An arginine sits midway along a strand of the Tir chaperone family protein CesT from Paludibacterium purpuratum, flanked by hydrophobic residues. This protein is the target, and the binder is a nanobody.

Target sequence: MQESDVVQCVARMTGLAATQLPLSIRYAQEGEDGQQDGVVDLFAERDRLILECEFMPRDASRAGEVALRANGNWFDASMSWLYYSADRQVLILTTSLVRADMTAEIFCQLLQAFIQSCAAMHARLVSLGCRLH

Starting nanobody: QVQLVESGGGLVQAGGSLRLSCAASGRTDGIYMMGWFRQAPGKERDIVAAINTVTGRTYYADSVKGRFTISRDNAKNTVYLQMNSLKPEDTAVYYCNANDVDVGLGSGYASWGQGTQVTVSS

This is the structural model for those sequences.
Amino acid sequence: MQESDVVQCVARMTGLAATQLPLSIRYAQEGEDGQQDGVVDLFAERDRLILECEFMPRDASRAGEVALRANGNWFDASMSWLYYSADRQVLILTTSLVRADMTAEIFCQLLQAFIQSCAAMHARLVSLGCRLH
Amino acid sequence: QVQLVESGGGLVQAGGSLRLSCAASGRTDGIYMMGWFRQAPGKERDIVAAINTVTGRTYYADSVKGRFTISRDNAKNTVYLQMNSLKPEDTAVYYCNANDVDVGLGSGYASWGQGTQVTVSS
């Protein structure tokens, strides 16, 4: 799958003219006070496409334990997983896709699924007692 | 809607340094990804570096890692590219880019600056 196909998928979702990676995608979701906006970064690394969403824990000392617990029985449609970046002190939900194995249609479905996973992981982290910024 | 103005280009000897600036104006709310691309004569425009202005996550082309640093000043809606250890192959027109979409609202925008020339002499 070509980078132009990836960009066209995003453009189709938004009506925006095609452009280049990397790209940030803001998603909005309803919450009790309307403060549920998140950001997904989409970028290419060699033969892969990478999607990332970050969560900033208030207590970084437990972030590794929280990530392990949050990954338990986490079977989302985007096949994402959570890890902790110690140097940036953030939790990162990510999925990594080999471009050769993807069609544009499948990528569009996975992008939408990943955005849903970001919202679901936020709620899951809160339910595990992780306070986020 | 968003206007991007580059500055800081010029002529420099190999091994030297330059700092590029990109100031965003107009509707700057919700700019999440800003970056730098470059285009040498007869070549395609290539990514150099980008930064997520909300998270601070940075991205670099392999050819510039360790030599270039992208940074932000959100109060000024400005990103900077510090270019150290410059080589003749870094000679290009450098373009600032803002590249964001809002899937929840079905909207987005992309903007390019007019470009600034960087010339590295041997």

That arginine is target R26. Numbering runs sequentially along each chain, with no antibody scheme. Every structure and binding effect here is computed, not measured. Each round makes swaps in the parent sequence, the best nanobody so far.

## Round 1

Y59->K replaces a CDR2 tyrosine that rests on target P22, D41 and F43 and hydrogen-bonds to D41. Predicted binding is far weaker, and no reliable pose emerges. Lysine could in principle pair with the aspartate, but it probably cannot replace the ring's broad packing surface.

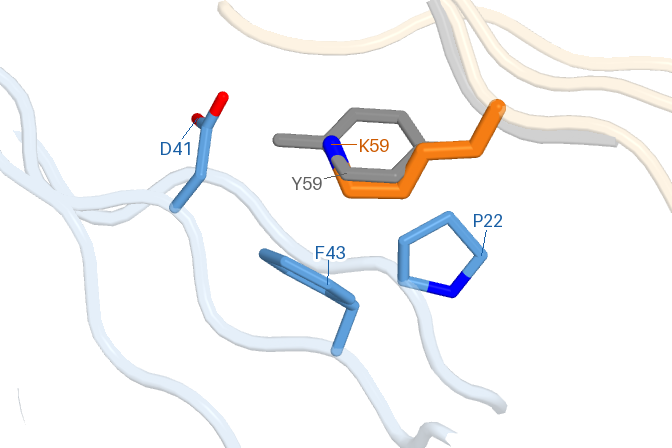
Y59->K on the parent pose, with the old side chain gray, the new one orange, and target P22, D41 and F43 blue. Dashes in these pictures mark polar contacts in a single prediction; the text counts only contacts that most of the models share.

## Round 2

V101->I enlarges a CDR3 valine that touches target V10, T14, L23 and I25 and pairs with the backbone of S24 and R26. Predicted affinity rises, and the swap is kept. Isoleucine reaches target L16 while retaining T14, L23, I25 and the R26 backbone bond. Its extra carbon likely fills this hydrophobic patch better.

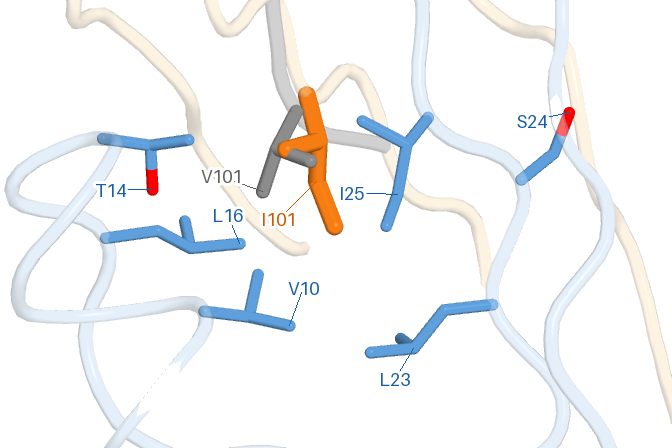
V101->I among target V10, T14, L16, L23 and I25.

## Round 3

In Y32->F + N99->R + Y109->W, the first site lies against target R26 and V39, the second grazes P22 and L23, and the third brushes L16. The predicted effect is strongly negative, with no dependable pose. A long, charged arginine beside hydrophobic residues is one possible cause.

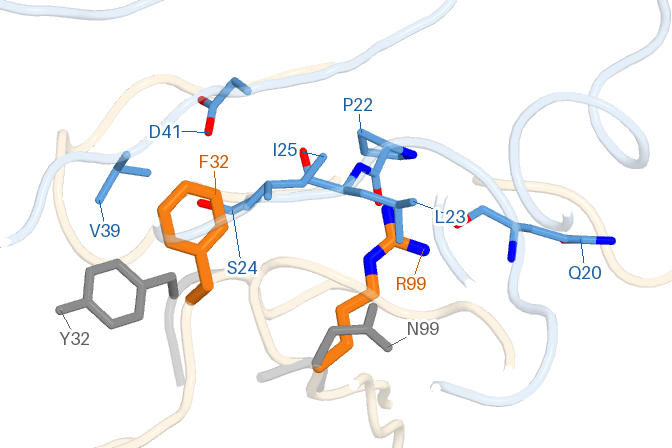
Y32->F + N99->R on the parent pose, near target P22, L23 and V39.

## Round 4

R57->T + I101->L + Y109->L alters a salt bridge to target E52, the isoleucine in the hydrophobic patch, and a faint contact with target L16. The set is expected to hurt. The nanobody docks differently, with T57 hydrogen-bonding to target T19, L101 on target A18, and L109 lacking a steady partner. Losing either the charge pair or isoleucine's shape could explain the move.

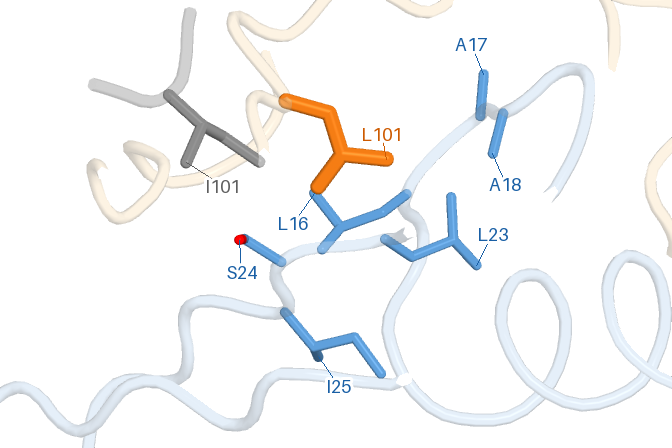
I101->L near target L16, A18 and L23, with the parent overlaid on the new pose.

## Round 5

Y32->A + N99->I + Y109->W revisits the ring on target R26 and V39, the asparagine near target P22 and L23, and the tyrosine near target L16. Predicted binding is stronger, and all three enter the parent sequence.

A32 fits against target S24 and R26, I99 meets target L16, and W109 still only brushes it. Binder G30 gains a backbone bond to target R26 and binder V54 reaches target V39, while binder A50 leaves target P22. Since W109 also appears in round 3, the contrast points to positions 32 and 99. A small residue may let CDR1 approach, and isoleucine may suit the nearby leucine.

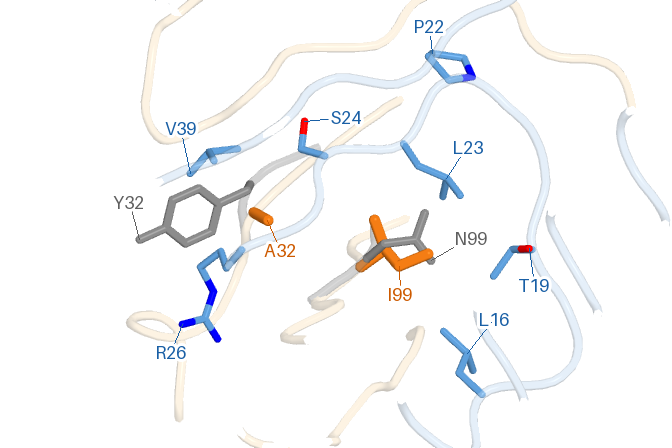
Y32->A + N99->I with target L16, S24, R26 and V39.

## Round 6

M33->Q + G104->S + L105->R changes a methionine on target P22, L23 and S24, a glycine skimming target R26 to A28, and a leucine with no steady partner. The trio is predicted to be helpful and is carried forward.

Q33 hydrogen-bonds to the backbone of target P22 and S24. S104 lies on target Y27 and A28 and bonds to the A28 backbone, while R105 only grazes target D37. Satisfying exposed backbone groups is a plausible source of the gain, though no swap is isolated.

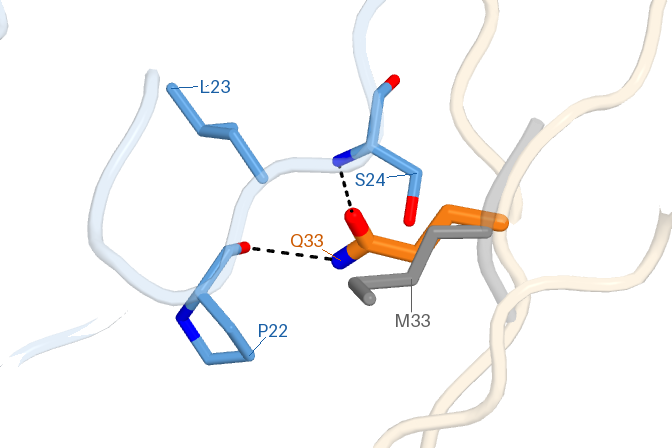
M33->Q beside target P22, L23 and S24.

## Round 7

S107->T adds a methyl group to a CDR3 serine in slight contact with target M13 and T14. The swap is predicted to be harmless, but the parent sequence stays. Threonine merely brushes target T14, so it probably buries little extra surface.

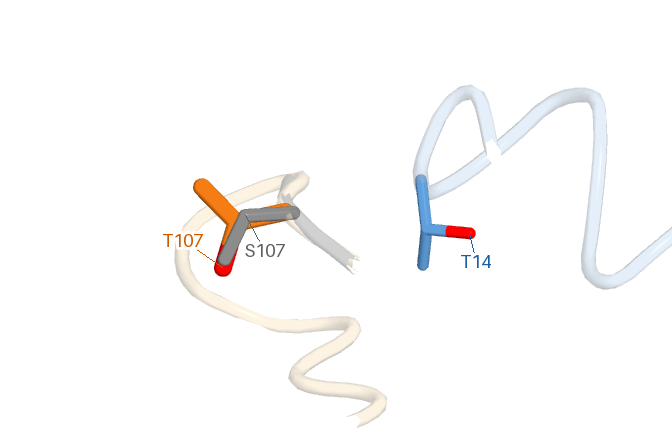
S107->T next to target T14.

## Round 8

N52->Y + V54->E + S104->W replaces residues that touch target S24 and D41, V39, and Y27 and A28, respectively. Predicted affinity falls sharply. Y52 loses the hydrogen bond to target D41, E54 has no lasting contact, and W104 keeps its packing without the bond to target A28. Added bulk seems a poor substitute for these small, specific contacts.

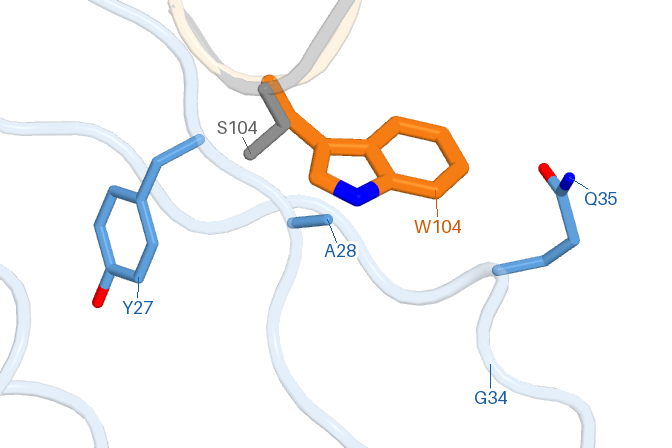
S104->W with target Y27, A28, G34 and Q35.

## Round 9

D102->E lengthens an acidic CDR3 side chain lying against target R26. Predicted binding is essentially unchanged, and the swap is not kept. Glutamate holds that contact and adds a bond to the target A28 backbone. Two framework bonds to target Q20 also appear, while binder R57 leaves target R88. The extra bonds bring no evident benefit.

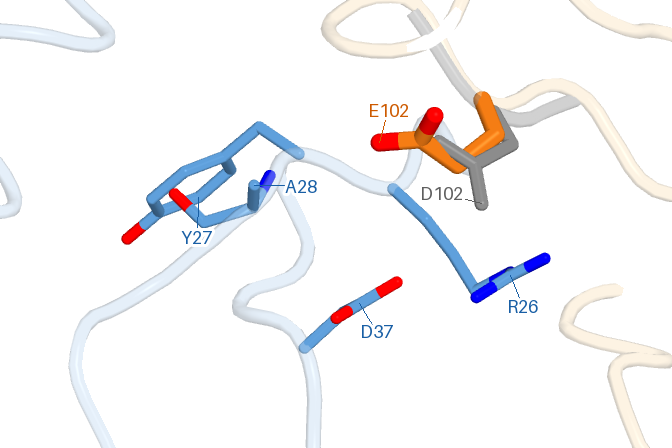
D102->E near target R26, Y27, A28 and D37.

## Round 10

S104->Y + G108->W + W109->I changes two residues bonded to the target backbone, at A28 and T14, and one grazing target L16. The predicted effect is negative. Y104 lies on target A28 and Q29, W108 lies on target C9, V10 and M13, and I109 has no stable partner. The new packing apparently fails to repay the loss of both bonds and of the salt bridge from binder D100 to target R26.

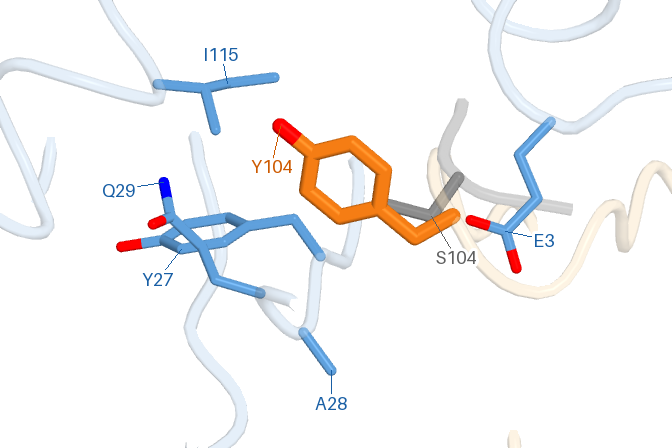
S104->Y beside target Y27, A28 and Q29.

## Round 11

G30->Y puts a ring on the CDR1 glycine whose backbone bonds to target R26. This is expected to hurt badly. The pose shifts, tyrosine finds no steady contact, and binder D102 also loses target R26. Glycine may permit a loop shape that tyrosine cannot adopt.

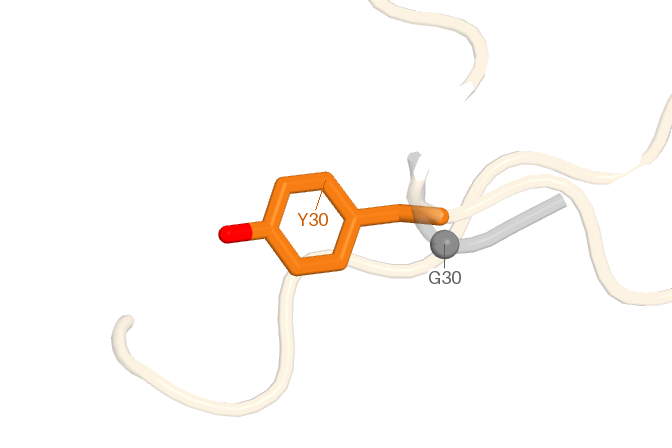
G30->Y with the parent overlaid on the new pose and no target residue close enough to draw.

## Round 12

V54->N + S104->I + A110->P affects packing on target V39, the bond to target A28, and a light touch on target L16. Predicted binding is much weaker. With no trustworthy pose, the cause is open, although isoleucine lacks serine's hydroxyl and proline could distort CDR3.

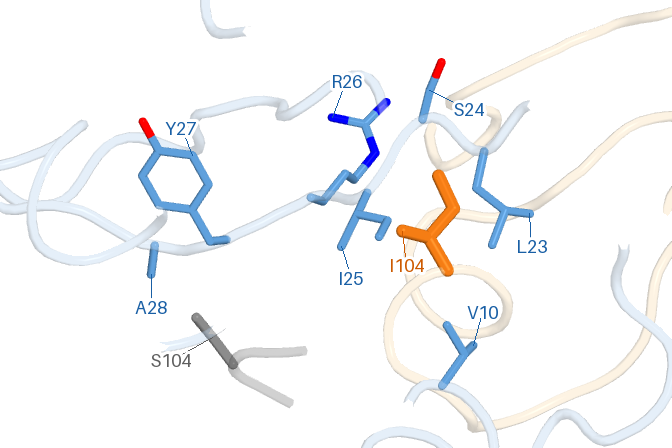
S104->I on the parent pose, near target R26, Y27 and A28.

## Round 13

A32->Y + S107->V + W109->Y changes the alanine on target R26 and two marginal contacts, near target M13, T14 and L16. The combination is predicted to be very harmful and gives no settled pose. Both tyrosines occur in the starting nanobody, so either they no longer suit the altered loops or valine contributes to the loss.

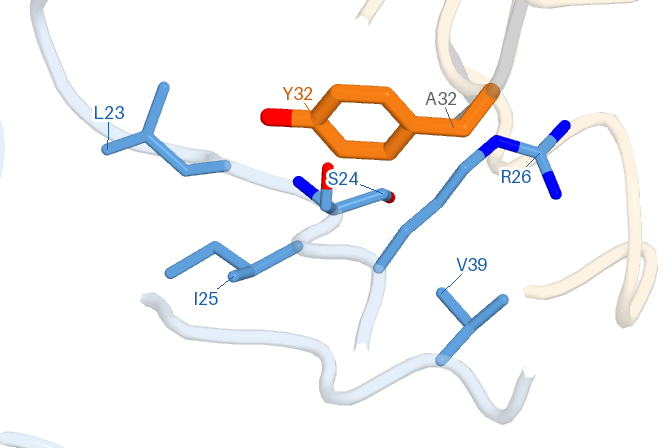
A32->Y on the parent pose, near target S24, R26 and V39.

## Round 14

R57->Y + D102->E + S107->T replaces the arginine that bridges to target E52 and touches F43 and R88, along with residues near target R26 and T14. Predicted affinity falls steeply, and no convincing pose remains. The last two swaps are each neutral alone, which makes losing R57 the likeliest cause.

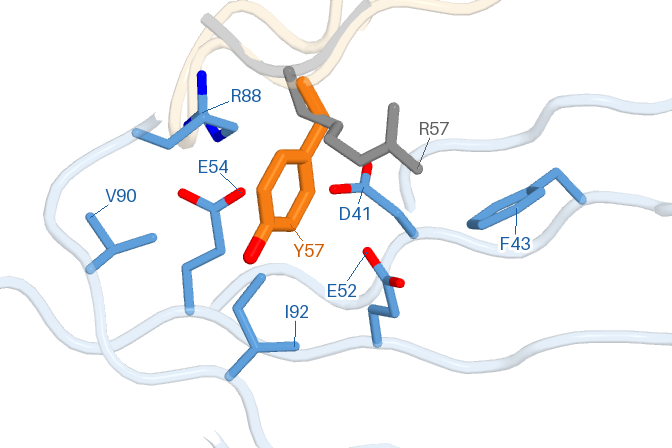
R57->Y on the parent pose, among target F43, E52 and R88.

## Round 15

Q33->W + T55->E + G106->R changes the glutamine bonded to target P22 and S24, a threonine whose backbone bonds to target R88, and a glycine skimming target M13 and T14. The predicted effect is heavily negative. W33 packs without the hydrogen bonds, E55 sits close to target E54, and R106 makes only glancing contacts. Lost bonds and charge repulsion may both contribute.

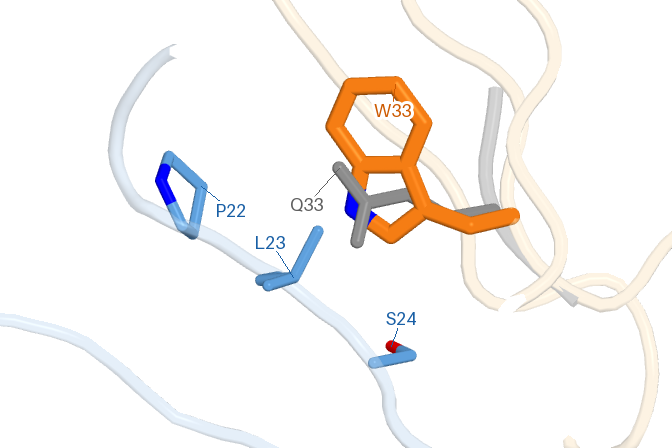
Q33->W against target P22, L23 and S24.

## Round 16

G56->E + R57->Y + S104->E alters a glycine near target R88, the salt bridge to target E52, and the serine bonded to target A28. Predicted binding is far weaker, with no reliable pose to inspect. Removing a positive charge and adding a negative one in CDR2 plausibly conflicts with the acidic surface opposite.

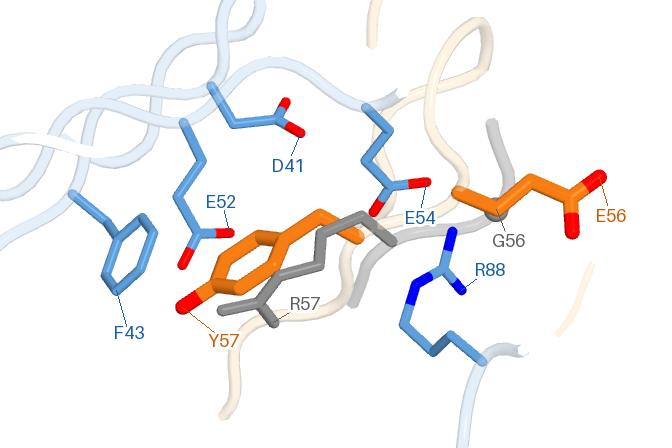
G56->E + R57->Y on the parent pose, near target D41, E52, E54 and R88.

## What the predictions favor

The best design carries the swaps from rounds 2, 5 and 6: Y32->A + M33->Q + N99->I + V101->I + G104->S + L105->R + Y109->W. Its predicted binding is far stronger than the starting nanobody's, and its interface is modelled with confidence.

Final sequence: QVQLVESGGGLVQAGGSLRLSCAASGRTDGIAQMGWFRQAPGKERDIVAAINTVTGRTYYADSVKGRFTISRDNAKNTVYLQMNSLKPEDTAVYYCNAIDIDVSRGSGWASWGQGTQVTVSS

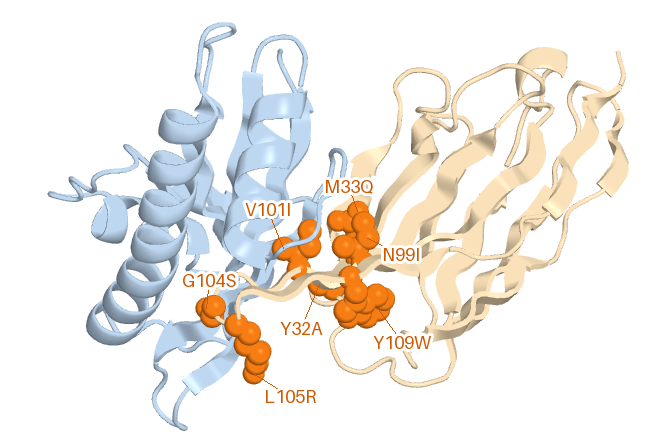
The final complex, with the target pale blue, the binder pale orange, and side chains that differ from the start as orange spheres.

The predictions favor a binder that follows the target strand around R26 and satisfies its backbone. Binder I101 and V103 pair with that backbone while covering the hydrophobic patch around target I25, and binder G30, I31, A32, D100 and D102 surround the arginine. The preferred side chains are isoleucine at 101 and, on evidence from grouped swaps, a small residue at 32, a hydrophobic one at 99, and hydrogen-bonding glutamine and serine at 33 and 104.

In CDR2, the models favor keeping N52 bonded to target D41, R57 paired with target E52, and the Y59 ring on target P22 and F43. They disfavor replacing binder G30 with a bulky residue, adding acids to CDR2, and trading hydrogen bonds for large aromatic rings, though the last two lessons rest on combined swaps.